User: Which surface of the target, a DUF86 domain-containing protein from Methanomicrobiales, does this antibody Fv cover?

Target: MSKREVKLYLTDIDDAVSAIQSYTKDMTYEQLLVDRKTREAIILNFVVIGEAIKKIPQEVIDRHPEVPWKEFAGMRDKMVHGYFMISPAIIWETSRHDLAPLADAVKVLLRENA

Starting Fv: VH: EVQLVQSGAEVKKPGASVKVSCKASGYTSKSPLIHWVRQAPGQGLEWIGYIATDNGTPTYRRKFQGRVTMTADTSTSTVYMELSSLRSEDTAVYYCARKNPPIKDAIGFAYWGQGTLVTVSS VL: DVQVTQSPSSLSASVGDRVTITCRSSQSSSGKYILGKPSWYLHKPGKAPQLLIYERSKRTSGVPDRFSGSGSGTDFTLTISSLQPEDFATYYCQQYFFYTRTFGQGTKVEIK

Predicted complex (target, then binder):
């Protein structure tokens, strides 16, 4: 896989994380519970994240063991196969508590490949 | 203020099952997950898993996979943890817990039930 | 799975002593790791655990300022600057990873 291809997947992840963070920054869990449009937008961005992670070479993944790479890829699999069964609680908790390590690592990796 | 009230102590024989309840009250903001933690005599705290309160989706620590079942009844704001095929090693105080219902970033368990002693003896 | 190891497992101290408890995340064979958000609990027999410190260094409301948390990376510390009689308890650190939790084995603090 070329460095250009890896950079594209990293950019997809960075954009998707930024979108989720933007959608949720002024929101409460109670608001997310009744906002199907925002939940579906968040789900789409988690699918993008998980698909892009699956394309990143393992050597790149291994440089950032602090990031829950497998967990994000697994979340994408659940969303693709069980989209209507995804708990808003899990979407909320992941959006609020688990994106920062991924965001930080991706920004580091993008700077190193600029 | 959030309160978590658990069902009373239970005495069970090996091989039986136990179901512990945890009722939440005093919602001024919601926590989406209820966690279960136990402590056996002379042992440390042990995380068992959690249940998402909105649709009843559980996640279990691998050690308990296959023996634990968590369910939620949103109409009564109550969650349940059932542990099957009980052994003497399952004698413990079982707690439900949740994080502070914060606007942001708190992940520690600020609210705990009073604990339910489960004793497994012949 | 993340392994969380506390040190020491127990200690004896006098009222007024400075007490330090260390919490380390051990990398499992899966390569998973905690990013600087440990919580600390005080636990006395017959009572529910009490959250003292969350997100590494933030005190819960009502917790005396003699309790402080610090550290970085995989190594974290709970410090009690001047031990009081009510501080006799077992202390647990808790690490977070993708909304799951792992407790350390505990540190029993005994008053001489």
């Amino acid at each position: 896989m070329s460095k250009r291809e890896v950079k594209l997947y990293l950019t997809d992840i960075d954009d998707a994380v930024s979108a989720i963070q933007s959608y949720t920054k002024d929101m409460t869990y109670e608001q997310l519970l009744v906002d199907r449009k925002t939940r579906e937008a968040i789900i789409l961005n988690f699918v993008v994240i998980g698909e892009a992670i699956k394309k990143i070479p393992q050597e790149v993944i291994d440089r950032h063991p602090e990031v829950p790479w497998k967990e994000f890829a697994g979340m994408r699999d659940k969303m693709v196969h069980g989209y209507f069964m995804i708990s808003p609680a899990i979407i909320w908790e992941t959006s609020r508590h688990d994106l920062a390590p991924l965001a930080d690592a991706v920004k580091v990796l993008l700077r190193e490949n600029a | 203020e959030v309160q978590l009230v658990q069902s009373g102590a239970e005495v069970k024989k090996p091989g039986a099952s136990v179901k512990v309840s945890c009722k939440a009250s005093g919602y001024t903001s919601k926590s989406p997950l209820i966690h279960w933690v136990r402590q056996a005599p002379g042992q440390g705290l042990e995380w068992i898993g959690y249940i998402a309160t909105d649709n009843g989706t559980p996640t279990y620590r691998r050690k308990f996979q296959g023996r634990v079942t968590m369910t939620a009844d949103t109409s009564t704001s109550t969650v349940y943890m059932e542990l099957s095929s009980l052994r003497s090693e399952d004698t413990a105080v079982y707690y439900c817990a949740r994080k502070n219902p914060p606007i942001k970033d708190a992940i520690g368990f600020a609210y705990w039930g009073q604990g339910t002693l489960v004793t497994v003896s012949s | 799975d993340v392994q969380v190891t506390q040190s020491p497992s127990s200690l004896s101290a006098s009222v007024g002593d400075r007490v330090t408890i260390t919490c380390r995340s051990s990398q499992s064979s899966s390569g998973k790791y905690i990013l600087g958000k440990p919580s600390w609990y005080l636990h006395k027999p017959g009572k529910a655990p009490q959250l003292l410190i969350y997100e590494r260094s933030k005190r819960t409301s009502g917790v005396p300022d003699r309790f402080s948390g610090s550290g970085s990376g995989t190594d974290f510390t709970l410090t009690i600057s001047s031990l009081q009689p009510e501080d006799f308890a077992t202390y647990y650190c808790q690490q977070y990873f993708f909304y799951t939790r792992t407790f350390g084995q505990g540190t029993k603090v005994e008053i001489k």

Advisor: It covers a mostly helical surface from Met85 to Asp98, plus patches around Tyr29 and from Pro65 to Phe72. All structures and binding effects here are computed, not measured. Binder residues carry HC or LC for heavy or light chain, and unprefixed residues are the target's. Numbering runs sequentially along each chain.

User: What does HC L33R do?

Advisor: It ties with the start in silico and is not kept. In CDR-H1, leucine rests against Glu93, whereas arginine forms a salt bridge with it and reaches Tyr29. HC Pro32 loses Tyr29 and Ala89, which may offset that gain.

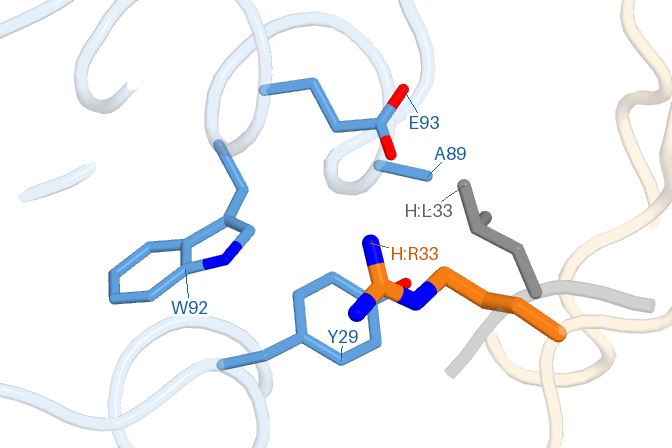
HC L33R near Tyr29 and Glu93, with the old side chain gray, the new orange and target residues blue. Only one of the repeated predictions is pictured each time, with dashes for its possible hydrogen bonds; a bond that most other predictions lack is treated as absent in the text.

User: And LC Y96G?

Advisor: This change underperforms the start badly in silico. The CDR-L3 tyrosine lies against His97 and hydrogen-bonds to Asp98. Glycine has no side chain to do either, and no reliable pose emerges.

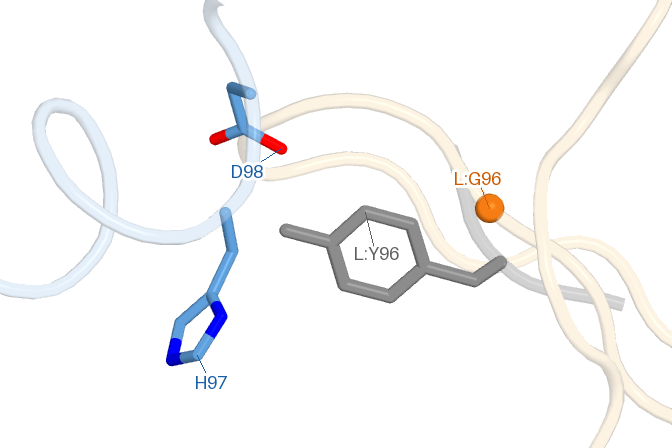
LC Y96G beside His97 and Asp98.

User: How about HC L33K?

Advisor: It underperforms the start in silico. Lysine touches Tyr29 instead of Glu93, and the binder shifts without forming arginine's salt bridge. Positive charge alone seems insufficient here.

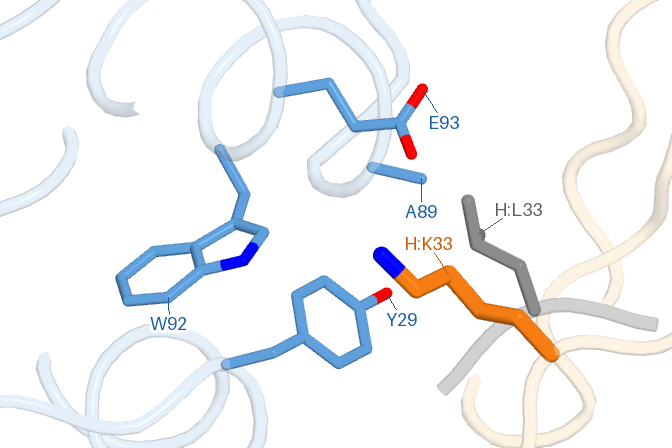
HC L33K near Tyr29 and Glu93.

User: What happens with LC F98L?

Advisor: In silico, it underperforms the start by a wide margin. This CDR-L3 phenylalanine sits among Pro68, Glu71, Phe72, Thr94 and Asp98. Leucine yields no dependable pose, perhaps because it cannot span that patch.

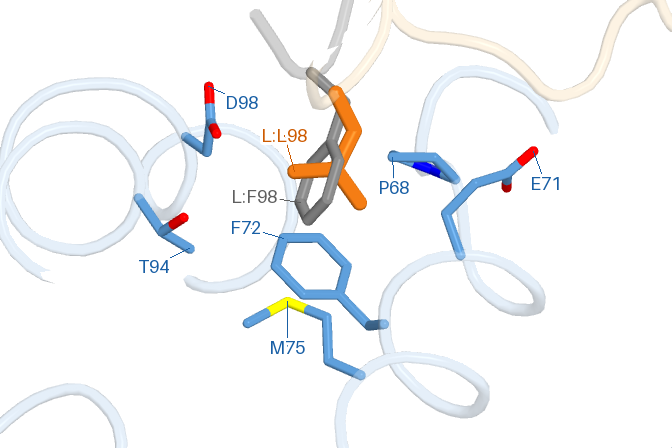
LC F98L among Pro68, Phe72 and Thr94.

User: And LC Y99F?

Advisor: It outperforms the start in silico and becomes the running best. Tyrosine at this CDR-L3 position touches only Ile90, while phenylalanine also reaches Glu93 and Thr94. Dropping the hydroxyl probably lets the ring settle closer.

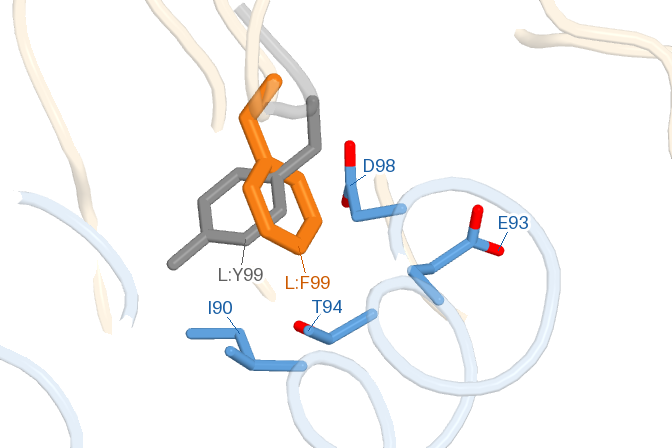
LC Y99F beside Ile90, Glu93 and Thr94.

User: What about HC P102K/LC K32P?

Advisor: The pair outperforms the running best in silico, and both changes carry forward. HC position 102, in CDR-H3, has no stable target contact before or after, and LC position 32, in CDR-L1, gives up a faint touch on Pro65. Nearby, HC Lys104 gains hydrogen bonds to the backbones of Lys25 and Met27, and LC Tyr33 to that of Pro65. Removing one proline and adding another may reshape the loops, but neither change can be credited alone.

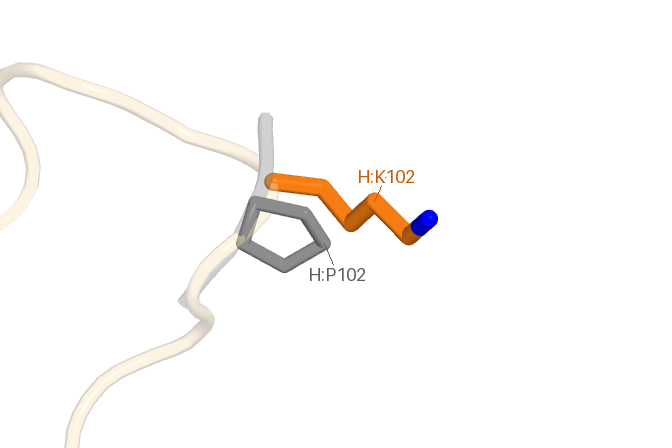
HC P102K, with no target residue close enough to draw.

User: How does HC D54G/LC F97D fare?

Advisor: This step heavily underperforms the running best in silico, with no trustworthy pose. It removes the CDR-H2 aspartate's hydrogen bonds to Ser87 and the Ala89 backbone, and puts a charge where a CDR-L3 ring meets nonpolar Val67 and Pro68. Either could be responsible.

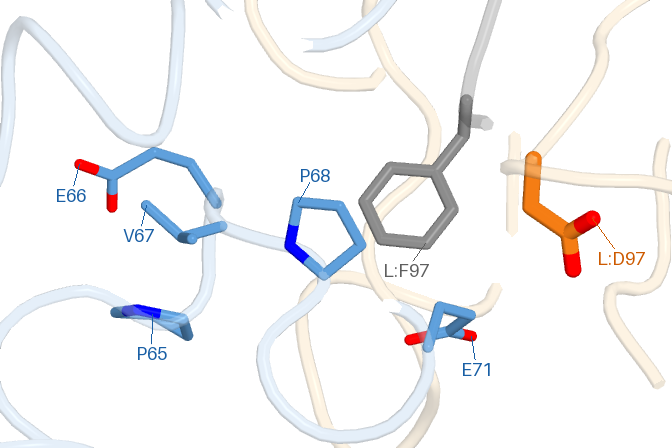
LC F97D near Val67 and Pro68.

User: And HC L33D?

Advisor: It underperforms severely in silico. Leucine's contact with Glu93 gives way to an uncertain pose, plausibly because aspartate and glutamate repel each other.

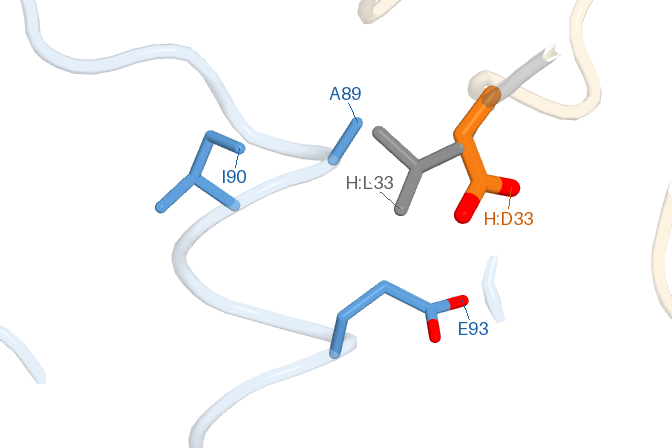
HC L33D near Ala89, Ile90 and Glu93.

User: What does HC K104G do?

Advisor: Glycine underperforms the running best in silico. The CDR-H3 lysine lies along Trp92 and bonds to the Lys25 and Met27 backbones, whereas glycine only grazes Trp92 and His97. Both the long chain and its amino tip appear useful.

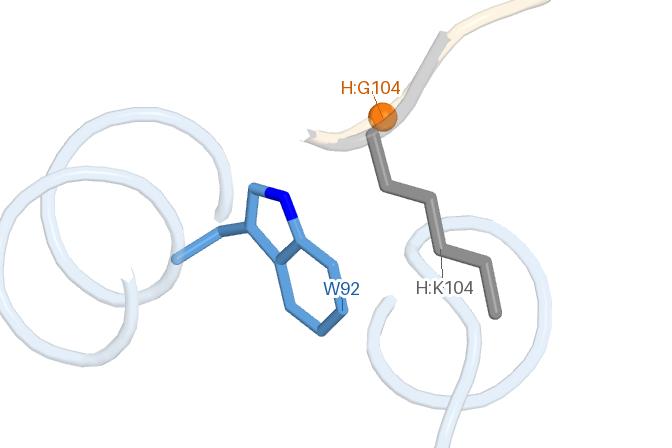
HC K104G beside Trp92.

User: How about HC I107L/LC F98Y?

Advisor: Together they underperform sharply in silico. In CDR-H3, leucine keeps isoleucine's contact with His97. The tyrosine retains Pro68 and gains Pro101, but loses Glu71, Phe72, Thr94 and Asp98 as the binder moves. Its hydroxyl may fit poorly, though this step does not separate the changes.

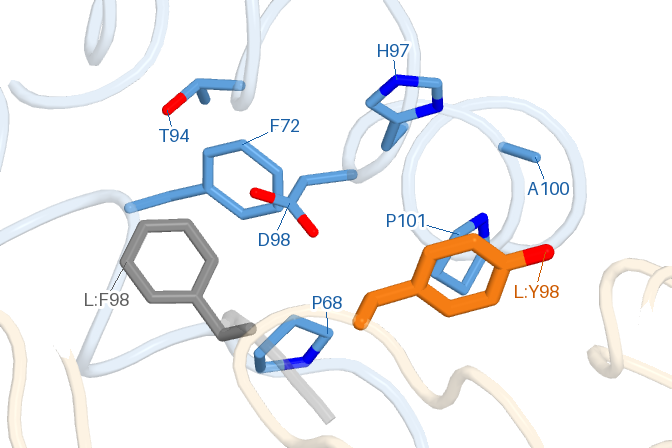
LC F98Y near Pro68, Phe72 and Pro101.

User: And HC A106S?

Advisor: It comes out about level in silico, so the running best stands. Both residues merely brush His97 from CDR-H3. Some hydrogen bonds disappear elsewhere, and the contacts do not explain why that costs so little.

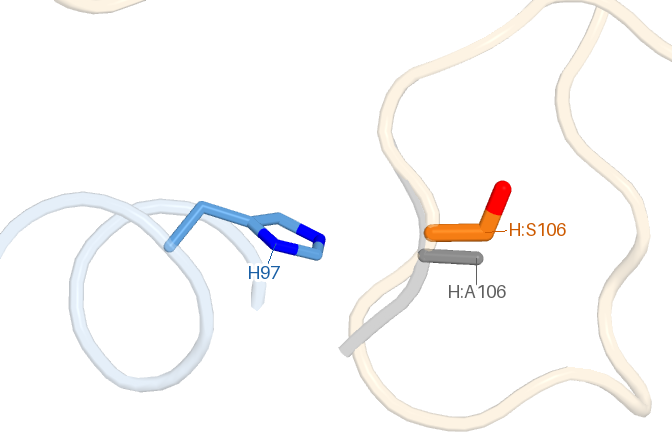
HC A106S beside His97.

User: What happens with LC Y96W?

Advisor: Tryptophan greatly underperforms in silico. The binder shifts, and tyrosine's contacts with His97 and Asp98 vanish without a stable replacement at this position. Taken with the glycine result, this suggests that tyrosine's size and hydroxyl suit the site.

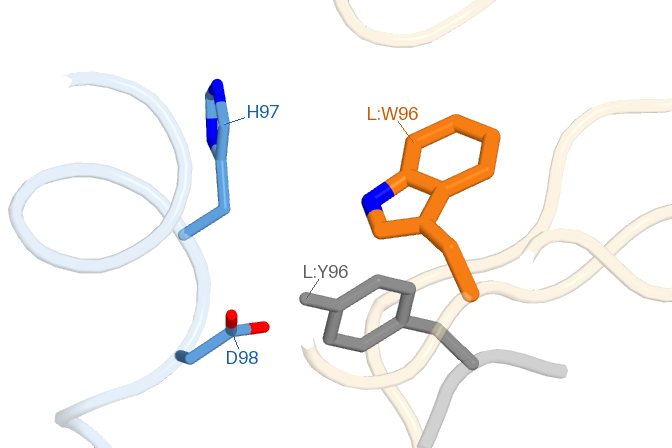
LC Y96W near His97 and Asp98.

User: What about HC D54M?

Advisor: In silico it underperforms by a long way, leaving no credible pose. Methionine cannot reproduce aspartate's hydrogen bonds to Ser87 and the Ala89 backbone, so a short polar acceptor seems preferred.

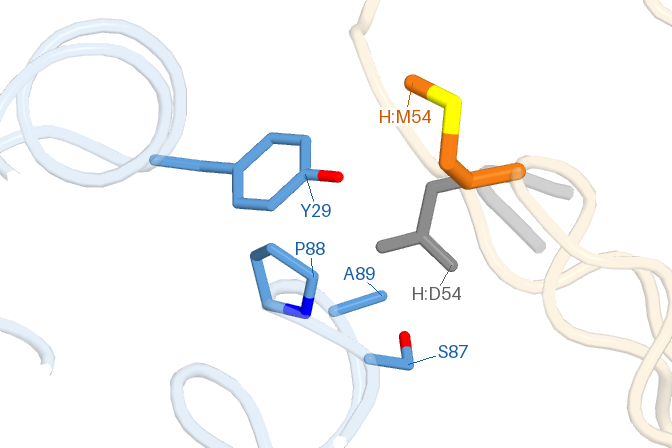
HC D54M near Ser87, Pro88 and Ala89.

User: And HC A52F?

Advisor: This change underperforms drastically in silico. The small CDR-H2 alanine sits against Ile90. With phenylalanine the binder cannot be placed reliably, probably because the ring crowds that spot.

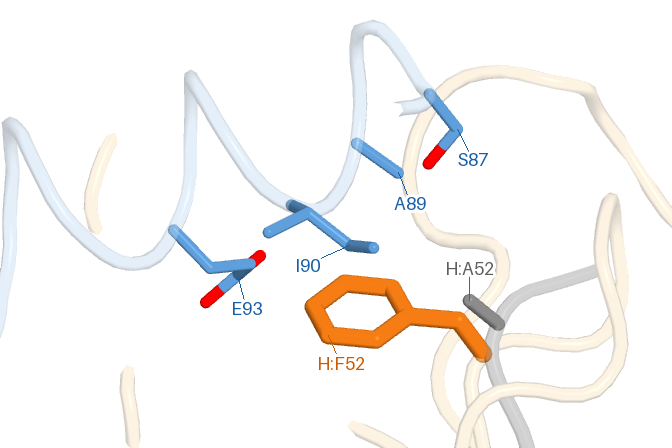
HC A52F near Ser87 and Ile90.

User: How does LC F98V fare?

Advisor: It underperforms the running best in silico. Valine keeps Pro68 and Phe72 and adds Pro101 in a shifted pose, but loses Glu71, Thr94 and Asp98. Hydrophobicity apparently cannot replace the ring's shape.

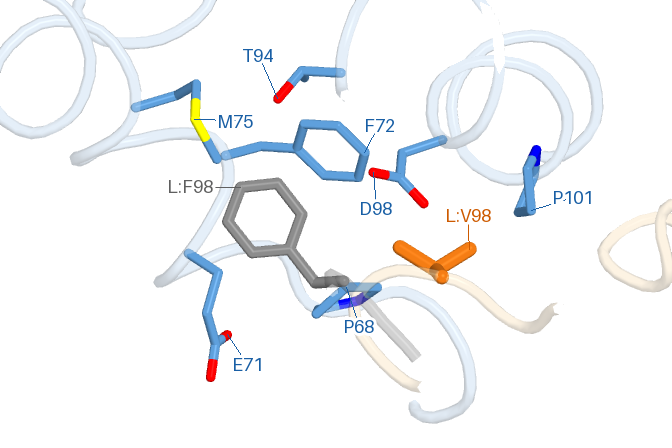
LC F98V among Pro68, Phe72 and Pro101.

User: What does HC S31W do?

Advisor: It outperforms the running best in silico and is kept. The CDR-H1 serine makes no lasting contact, while tryptophan lies against Tyr29, Ala89, Trp92 and Glu93. HC Leu33 trades Glu93 for Ala89 and Ile90, HC Ala52 leaves Ile90, and HC Asp54 loses its bond to Ala89. The broad ring's packing presumably outweighs those losses.

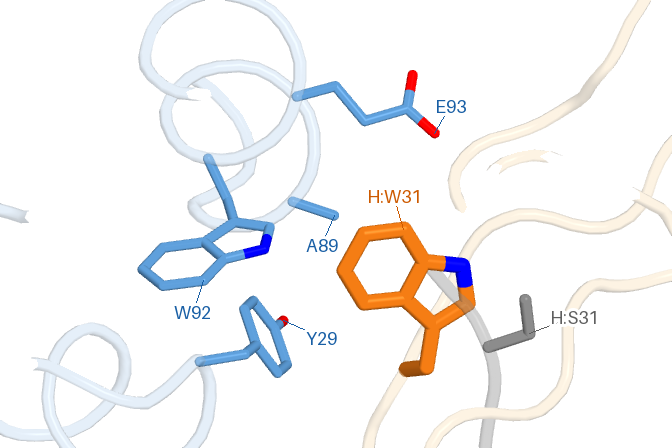
HC S31W among Tyr29, Ala89, Trp92 and Glu93.

User: Which design is best overall?

Advisor: The one combining HC S31W/P102K with LC K32P/Y99F, which far outperforms the start in silico and has a confidently predicted interface.

Its sequence: VH: EVQLVQSGAEVKKPGASVKVSCKASGYTSKWPLIHWVRQAPGQGLEWIGYIATDNGTPTYRRKFQGRVTMTADTSTSTVYMELSSLRSEDTAVYYCARKNPKIKDAIGFAYWGQGTLVTVSS VL: DVQVTQSPSSLSASVGDRVTITCRSSQSSSGPYILGKPSWYLHKPGKAPQLLIYERSKRTSGVPDRFSGSGSGTDFTLTISSLQPEDFATYYCQQYFFFTRTFGQGTKVEIK

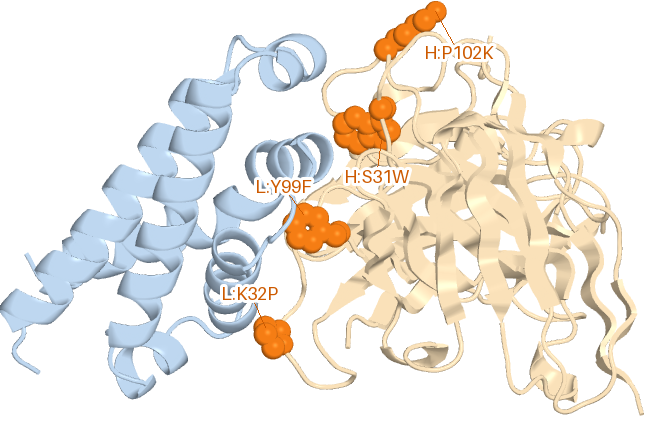
The final complex, with the target pale blue, the binder pale orange and changed side chains as orange spheres.

User: What does this target want from a binder?

Advisor: The predictions favor specific aromatics: tryptophan at HC 31 against Tyr29 and Trp92, tyrosine at LC 96 bonding to Asp98, phenylalanine at LC 98 against Pro68 and Phe72, and another at LC 99 against Ile90 and Thr94.

Around these, they favor polar anchors, with HC Asp54 bonding to Ser87 and HC Lys104 reaching the Lys25 and Met27 backbones. The final model also has salt bridges from HC Asp105 to Arg96 and LC Arg101 to Glu93, though no step tests them.

They disfavor aspartate or lysine at HC 33, a bulky ring at HC 52, removing the side-chain hydrogen bonds at HC 54 or HC 104, and even seemingly conservative replacements at LC 96 and LC 98.